Researcher: The target is a STAS domain-containing protein from Streptomyces, with this sequence: MSEDPEVLTTVTGEVRVVRVAGEFDFDTAERLVRAFDPREGGGATATVLDLSQVRFADSAFLHALLQARARHLEAGVPLVLAQPAACVVRLLEVTGTTGSFTLAGTVTAAVSAARGVSSDGPTEG

The starting binder is this nanobody: QLQLVESGGGLVQAGGSMRLSCAASRNIRDSILGWHRQAPGKQRELVAKIGLDGPYYADSVKGRFTISRDNTKNTVYLQMNSLKVEDTAVYYCAAWDFATNGVYWGQGTQVTVSS

This is the structural model for those sequences.
Amino acid sequence: MSEDPEVLTTVTGEVRVVRVAGEFDFDTAERLVRAFDPREGGGATATVLDLSQVRFADSAFLHALLQARARHLEAGVPLVLAQPAACVVRLLEVTGTTGSFTLAGTVTAAVSAARGVSSDGPTEG
Amino acid sequence: QLQLVESGGGLVQAGGSMRLSCAASRNIRDSILGWHRQAPGKQRELVAKIGLDGPYYADSVKGRFTISRDNTKNTVYLQMNSLKVEDTAVYYCAAWDFATNGVYWGQGTQVTVSS
């Protein structure tokens, strides 16, 4: 029996941090889609997904991430993936979707990036 | 790279209206767009932002300012009504772009509200 997946949400500043842990299969993917939804943020202006404790990620997990990306763009809420576990990194690489997401090496860095529009003033590209 | 160019700023009397425009150098359909402002001696603050759906406004401008976007013209707008002297600032267009995962800023346009 695989371990039950866990989802923990906290708010730091105006940034919602959603940590997911464990193994997610087809039957639990709706929990991820709902947990990642920017409307679940209670007024937070940006979202960080802490993916450091994901043990298994397949096409259902990727679908949840892509839905989150689309819903965040729709809602005007920046989205950053923090500390993706190796299985998540591999999933993104083999599917060619790494470039679809903003990634950060730590939760602290992700929170800073998620506040991004105000972080250091004008950026000349 | 995404370039943003603001226009429409200038001098206006308190109680008046002004519309700012921001033209993007390419399509904005994967971008969250916003307006920020910086008054002399103050930190830059978010005024309004908009995804593909409804907008967000800072409390200080709710009911007076309206952000909108036209993806076919790659342009975002800020309609400012009932202007107050405290709205005086340089206004910057900004984008968080999901296609490039980058943050982009315009050069700013001055808005001055006289009493």
């Amino acid at each position: 029996m695989s371990e039950d997946p866990e989802v923990l949400t906290t708010v730091t500043g105006e940034v919602r941090v959603v940590r997911v842990a464990g193994e997610f299969d087809f039957d639990t993917a709706e929990r991820l889609v709902r947990a990642f939804d920017p409307r679940e943020g209670g007024g937070a202006t940006a979202t960080v997904l802490d993916l450091s404790q994901v043990r298994f990620a397949d096409s259902a997990f990727l679908h949840a991430l892509l839905q989150a990306r689309a819903r965040h763009l729709e809602a005007g809420v920046p989205l950053v993936l923090a500390q993706p576990a190796a299985c998540v990194v591999r999933l993104l690489e083999v599917t060619g979707t790494t470039g679809s997401f903003t990634l950060a090496g730590t939760v602290t860095a992700a929170v800073s990036a998620a506040r991004g529009v105000s972080s250091d003033g004008p950026t000349e590209g | 790279q995404l370039q943003l160019v603001e226009s429409g700023g200038g001098l206006v009397q308190a109680g008046g209206s002004m519309r700012l425009s921001c033209a993007a150098s390419r399509n904005i359909r994967d971008s969250i767009l916003g307006w920020h402002r910086q008054a002399p001696g103050k930190q830059r603050e978010l005024v309004a932002k908009i995804g593909l759906d409804g907008p967000y406004y800072a409390d200080s401008v709710k009911g007076r300012f309206t952000i909108s976007r036209d993806n076919t013209k790659n342009t975002v707008y800020l309609q400012m009504n009932s202007l107050k002297v405290e709205d005086t600032a340089v206004y910057y267009c900004a984008a968080w772009d999901f296609a490039t995962n980058g943050v982009y800023w315009g050069q700013g346009t001055q808005v001055t509200v006289s009493s």

Modeller: The structures and the changes in binding are all computed predictions, not measurements.

Researcher: Numbering straight along each chain, the first trial makes Ser31→Gln in the binder's CDR1 and Phe98→Arg in CDR3. Ser31 grazes target Leu73. Phe98 lies against target Arg69, His72, Leu73 and Leu79, and its backbone hydrogen-bonds to Arg69. What happens?

Modeller: The variant scores far below the start, and the model cannot place it reliably. Trading an aromatic ring for a positive charge beside target Arg69 is a plausible cause, though this trial doesn't separate the edits.

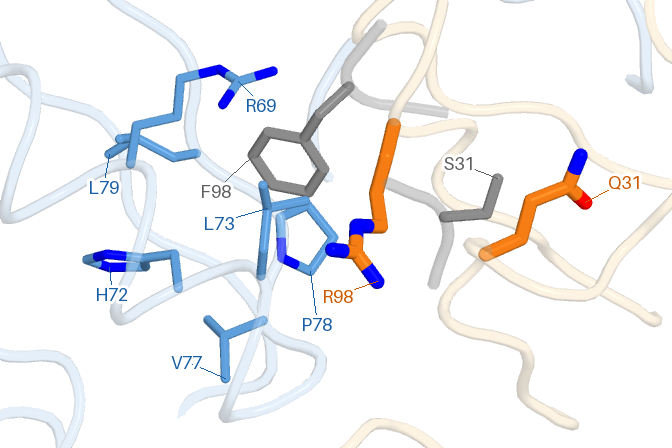
Phe98→Arg and Ser31→Gln near target Arg69, His72, Leu73 and Leu79, with old side chains gray, new ones orange and target residues blue. Here and below, any dashes link polar atoms that lie close in one sampled model; some don't hold up in repeat predictions, and the text doesn't count them.

Researcher: In CDR2, Asp53 rests against target Glu74 and shares a backbone hydrogen bond with it, although both are negative. What about Asp53→Lys?

Modeller: It is predicted to diminish binding sharply. Lysine keeps the contact and the backbone bond but forms no salt bridge, and binder His36 loses touch with target Val117. Those changes don't readily explain so large a drop.

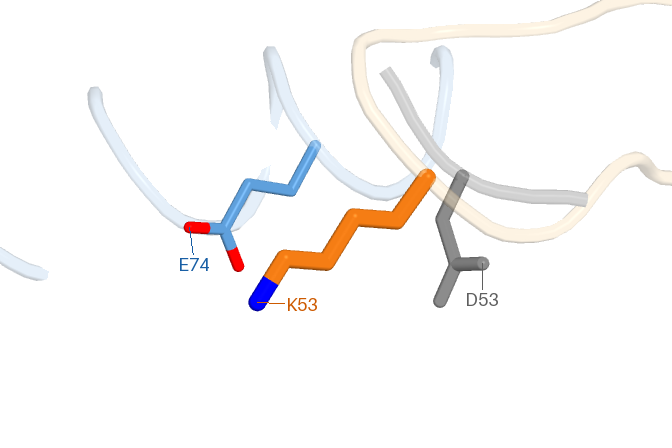
Asp53→Lys beside target Glu74.

Researcher: Binder Leu52 meets target Leu73 and Glu74 through both packing and backbone hydrogen bonds. How does Leu52→Val fare?

Modeller: It underperforms badly in silico, with no dependable placement. Valine is also hydrophobic, but it is shorter and branches next to the backbone, so it may lack the reach or shape for this spot.

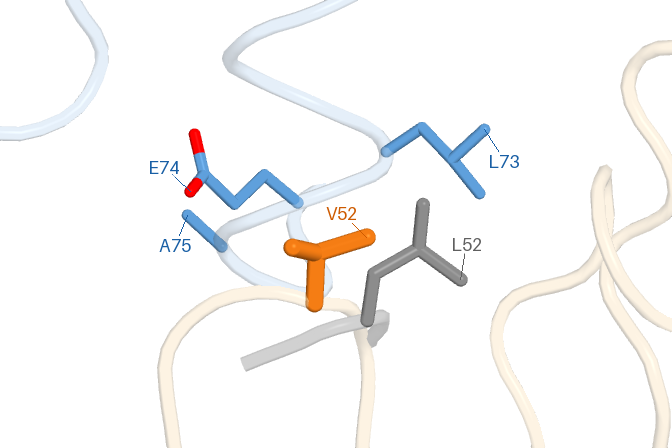
Leu52→Val laid onto the earlier design's pose, with target Leu73, Glu74 and Ala75.

Researcher: Arg29 in CDR1 only brushes target Leu73. What does Arg29→Asp do?

Modeller: By the model, that variant is much less likely to bind, and its position is uncertain. So faint a contact doesn't account for this. Reversing the charge might disturb the loop itself.

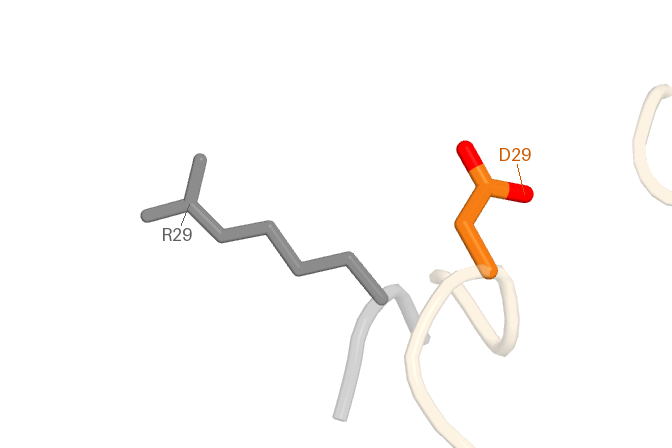
Arg29→Asp, with no target residue close enough to be drawn.

Researcher: And Thr100→Pro in CDR3, where the threonine has no lasting contact with the target?

Modeller: It scores below the start. Proline finds no steady partner either. Binder Val103 gains contact with target Gly116, but hydrogen bonds disappear between binder Phe98 and target Arg69, and between binder Asn101 and the backbone of target Gly99 and Phe101. Proline's rigidity may pull its neighbours out of line.

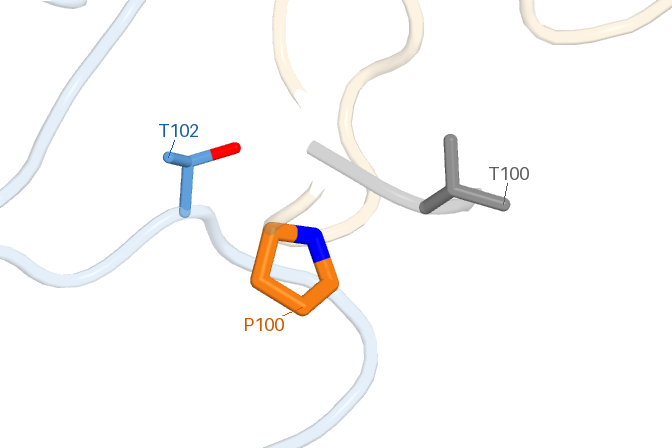
Thr100→Pro near target Thr102, with the old binder laid onto the new pose.

Researcher: Binder Ile32 sits against target Gly76, Val77 and Pro78. How does Ile32→Tyr compare?

Modeller: Predicted binding diminishes greatly, and no convincing complex emerges. The long aromatic side chain is probably too bulky for a place so close to the target's loop.

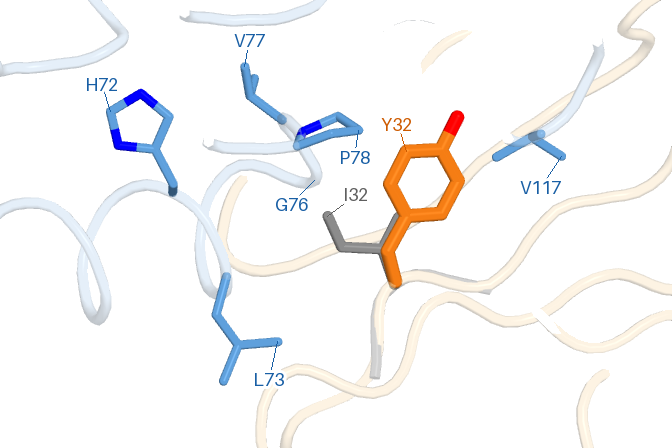
Ile32→Tyr laid onto the earlier design's pose, near target Gly76, Val77 and Pro78.

Researcher: Suppose Ile32→Tyr comes with Trp96→Leu. Binder Trp96 spans target Pro78, Val80, Thr102, Ala113, Ala114 and Val117.

Modeller: The pair scores far below the start, again without a reliable placement. Shrinking residue 96 doesn't rescue the tyrosine. Since Ile32→Tyr is already so damaging alone, this says little about the leucine.

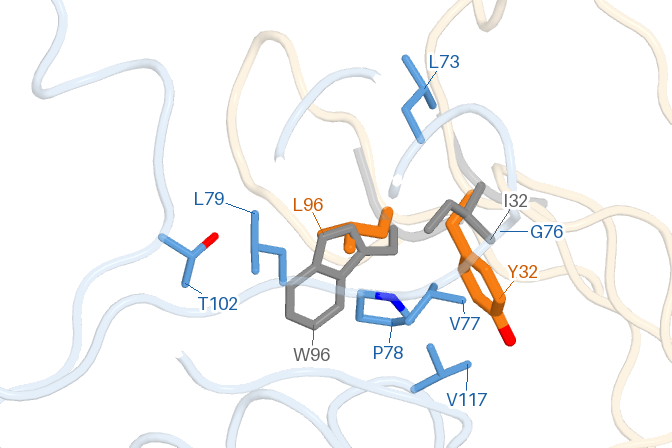
Trp96→Leu and Ile32→Tyr laid onto the earlier design's pose, near target Gly76, Pro78, Thr102 and Val117.

Researcher: What about Phe98→Glu alone, replacing the binder's ring beside target Arg69, His72, Leu73 and Leu79?

Modeller: It underperforms by a wide margin in silico, and the model settles on no clear arrangement. Glutamate could in principle pair with Arg69, but the target's leucines offer a charge nothing. The patch seems to favor a hydrophobic ring.

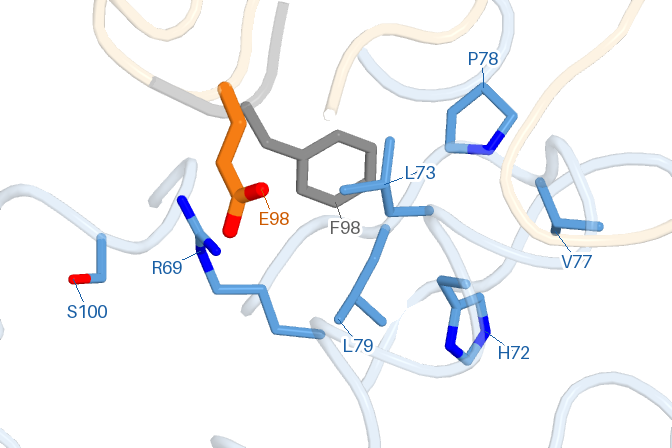
Phe98→Glu laid onto the earlier design's pose, near target Arg69, His72, Leu73 and Leu79.

Researcher: Next come Leu52→Asn and Val103→Ile. Binder Leu52 lies along target Leu73 and Glu74, while binder Val103 touches target Val117.

Modeller: Together they make binding far less likely, by the model, and leave the pose unresolved. Given the valine result at 52, I suspect the loss of leucine's packing, but the isoleucine could contribute.

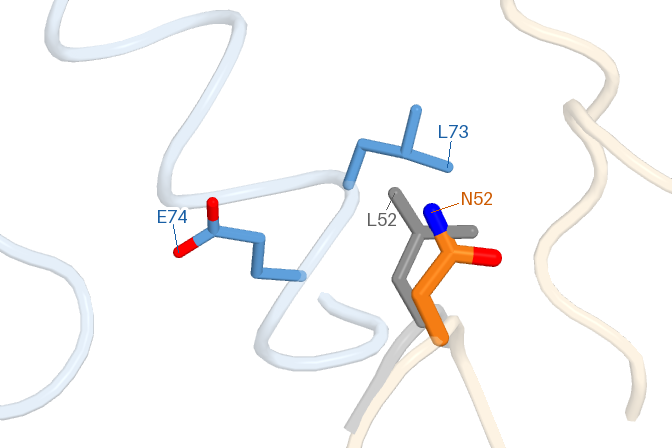
Leu52→Asn beside target Leu73 and Glu74.

Researcher: And Trp96→Leu with Phe98→Tyr? The tryptophan covers the target's patch around Pro78 and Val80, and the phenylalanine the one around His72 and Leu73.

Modeller: That scores far below the start. Leu96 retains only target Pro78. Tyr98 touches target Arg69 and Leu73 and hydrogen-bonds to the backbone of Leu79, but loses His72. Binder Asp30 gains a salt bridge to target Arg69 and binder Ile32 reaches Leu73, while binder Asn101 loses its bond to target Gly99. The lost hydrophobic coverage probably outweighs the gains, though neither edit is isolated.

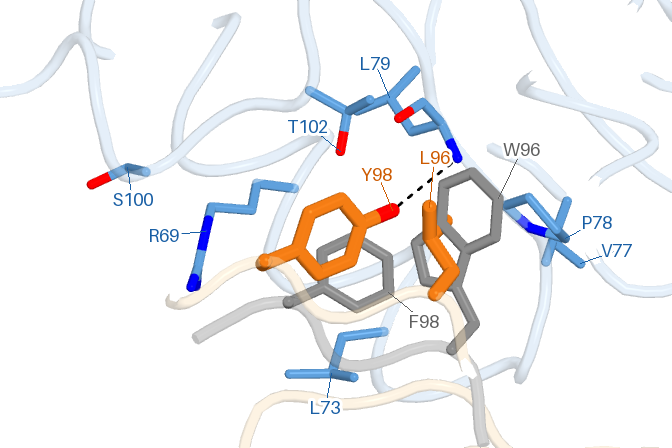
Phe98→Tyr and Trp96→Leu near target Arg69, Leu73, Pro78, Leu79 and Thr102.

Researcher: Now take Ser31→Leu with Val103→Trp. The serine skims target Leu73, and the valine rests on target Val117.

Modeller: This pair outperforms the start in silico and becomes the running best. Leu31 still only skims Leu73, whereas Trp103 lies against target Pro78 and Gly116 and hydrogen-bonds to the backbone of Ala114. The pose shifts, bringing binder Lys49 against target Gly76. Binder Phe98 trades its bond to target Arg69 for a backbone pairing with Thr102, and binder Asn101 loses its bonds to target Gly99 and Phe101. Tryptophan's broad ring and NH donor look like the main gain, but the edits come together.

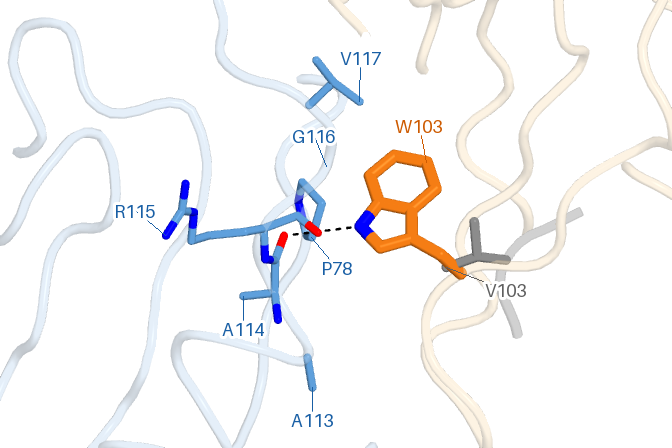
Val103→Trp near target Pro78, Ala114, Gly116 and Val117.

Researcher: With both carried forward, what does Trp103→Ser do at that contact with target Pro78, Ala114 and Gly116?

Modeller: It is predicted to diminish binding severely, and the binder no longer has a trustworthy placement. Serine can donate a hydrogen bond, but is presumably too small to reach or cover this surface.

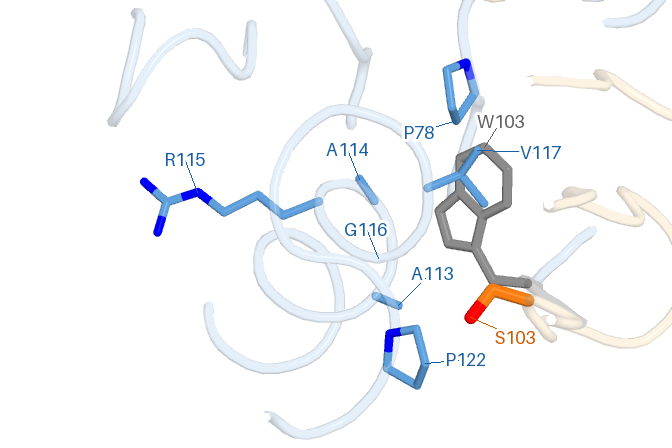
Trp103→Ser near target Pro78, Ala114, Gly116 and Pro122.

Researcher: Binder Gly51 makes glancing contact with target Leu73, Glu74 and Gly76. How about Gly51→Arg?

Modeller: It scores about level with the running best, so glycine stays. Arginine reaches target Ala75 and the pose shifts. Binder Lys49 loses its hydrogen bond to target Thr45, and binder Leu52 its packing and backbone bond with target Leu73. The gain and losses may cancel.

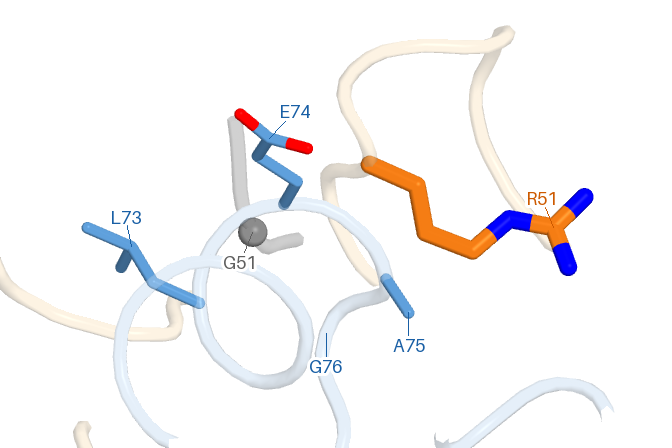
Gly51→Arg with target Leu73, Glu74, Ala75 and Gly76.

Researcher: Binder Ala99 lightly touches the target's stretch from Gly99 to Thr102. What follows from Ala99→Gly?

Modeller: The edit is predicted to boost binding, and it joins the running best. The new glycine's backbone hydrogen-bonds to target Thr102, and binder Trp105 gains contact with target Pro122. Removing the methyl group may let the loop bend or approach more closely.

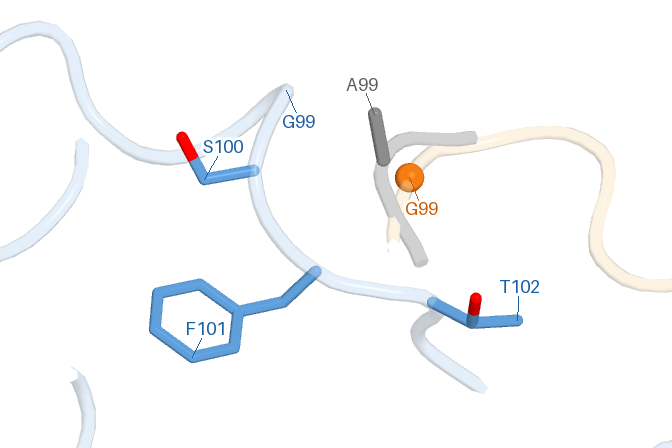
Binder Ala99→Gly with target Gly99, Ser100, Phe101 and Thr102.

Researcher: In this design, binder Thr100 brushes target Gly99, Phe101 and Thr102. How does Thr100→Pro fare here?

Modeller: It scores above the running best and is kept. Proline settles against target Gly99, though binder Trp103 loses a hydrogen bond to the backbone of target Ala113. The same edit underperforms in the starting design, so context matters. With the shifted pose and a glycine next door, proline may now stiffen a shape that fits.

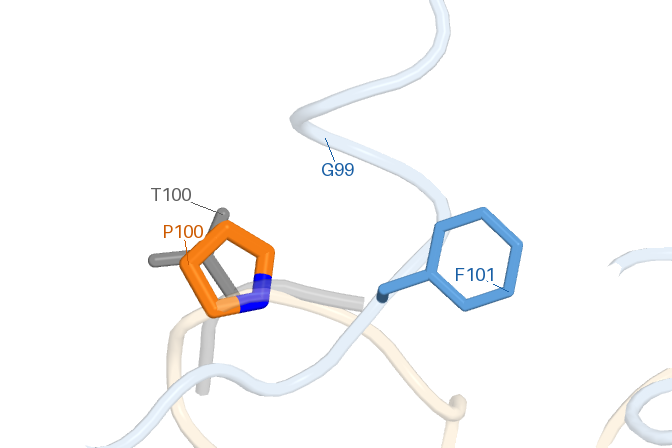
Thr100→Pro near target Gly99 and Phe101.

Researcher: What about Arg29→Pro together with Gly99→Pro in the binder? The arginine grazes target Leu73, and the glycine's backbone bonds to target Thr102.

Modeller: The model finds this variant far less likely to bind. Pro29 has no steady contact. Pro99 touches target Gly99 and Ser100 but lacks the Thr102 bond. Binder Phe98 loses its backbone pairing with target Phe101 and Thr102, as does binder Leu52 with target Leu73, although Trp103 regains its bond to target Ala113. Proline has no backbone NH and little freedom to turn, which could spoil the pairing around 99, but the edit at 29 may share the blame.

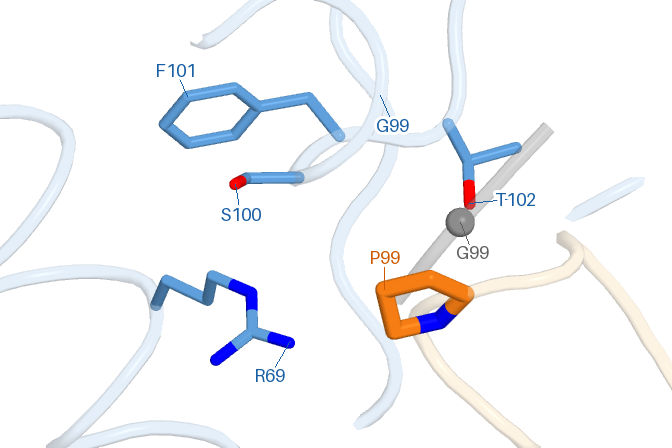
Binder Gly99→Pro near target Gly99, Ser100, Phe101 and Thr102.

Researcher: Binder Leu31 has just a marginal contact with target Leu73. What does Leu31→Val change?

Modeller: Predicted binding is essentially unchanged, and leucine stays. Valine makes the same faint contact, suggesting that either hydrophobic shape fits at this edge of the interface.

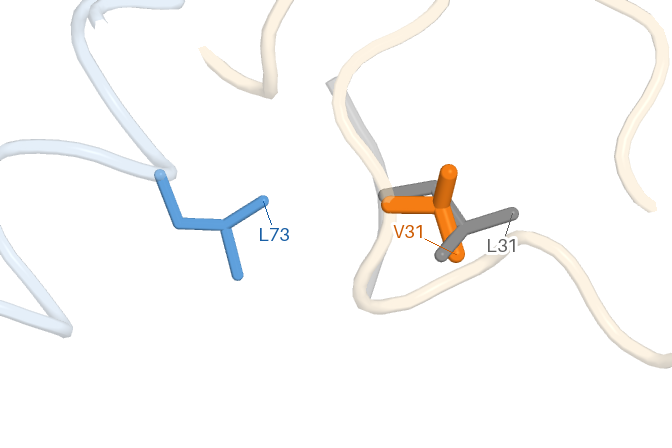
Leu31→Val beside target Leu73.

Researcher: Binder Asp53 still lies against target Glu74, with their backbones bonded and like charges close. How does Asp53→Lys do in this design?

Modeller: It roughly ties the running best and isn't adopted. Lysine keeps the packing and backbone bond, and now forms a salt bridge with Glu74. Competition from water may make that bridge worth little. The contacts don't clearly explain why the same edit costs the starting design so much.

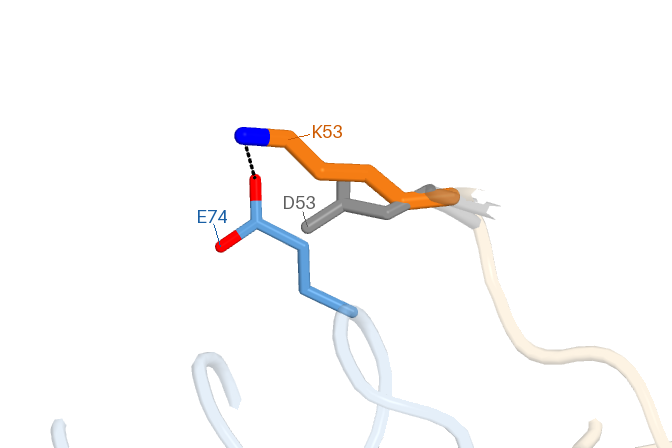
Asp53→Lys with target Glu74.

Researcher: And Asp53→Glu, lengthening the binder's acid at that same contact with target Glu74?

Modeller: It performs about equally in silico, so aspartate remains. The packing, backbone bond and nearby like charges all persist. In this design, the backbone contact seems to matter more than the charge.

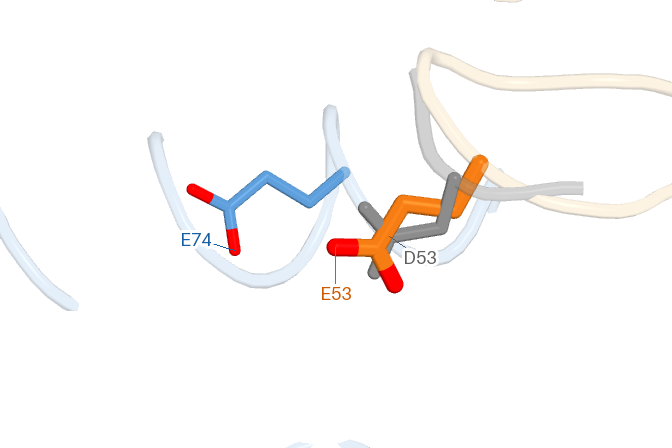
Asp53→Glu beside target Glu74.

Researcher: Which design is best overall?

Modeller: The one carrying Ser31→Leu, Ala99→Gly, Thr100→Pro and Val103→Trp. It scores far above the start, and its interface is predicted with confidence.

Its sequence is: QLQLVESGGGLVQAGGSMRLSCAASRNIRDLILGWHRQAPGKQRELVAKIGLDGPYYADSVKGRFTISRDNTKNTVYLQMNSLKVEDTAVYYCAAWDFGPNGWYWGQGTQVTVSS

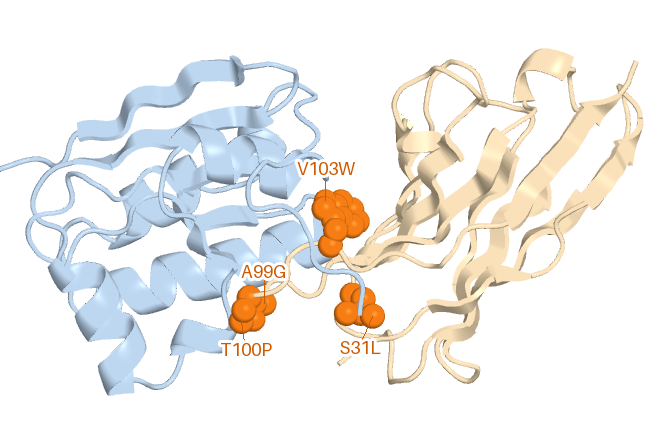
The whole final complex, with the target pale blue, the binder pale orange and side chains that differ from the start as orange spheres.

Researcher: What does this target want from a binder?

Modeller: The predictions favor large aromatic side chains in CDR3. Binder Trp96 covers target Pro78, Val80, Thr102 and Ala114. Binder Phe98 lies against target Arg69, His72, Leu73 and Leu79, and binder Trp103 meets target Pro78 and Gly116 while bonding to Ala114. Beside these they favor aliphatic residues of particular shapes: Ile32 on the target's loop from Gly76 to Pro78, and Leu52 along target Leu73 and Glu74.

They also favor hydrogen bonds involving the backbone. Binder residues 52 and 53 pair with the target around Glu74, binder Lys49 reaches the backbone of target Thr45 and Gly76, and binder residues 98 and 99 bond to target Thr102. Glycine suits binder position 99, and proline helps at 100 once the other retained edits are present.

On the binder, the predictions argue against a charge at 98, tyrosine at 32, a small side chain such as serine at 103, shortening Leu52 and reversing the charge at 29. Leucine at 96 and proline at 99 are suspect too, though each appears only alongside another edit. Positions 31, 51 and 53 tolerate the substitutions tried in the later designs, where even an added salt bridge brings no predicted gain in binding.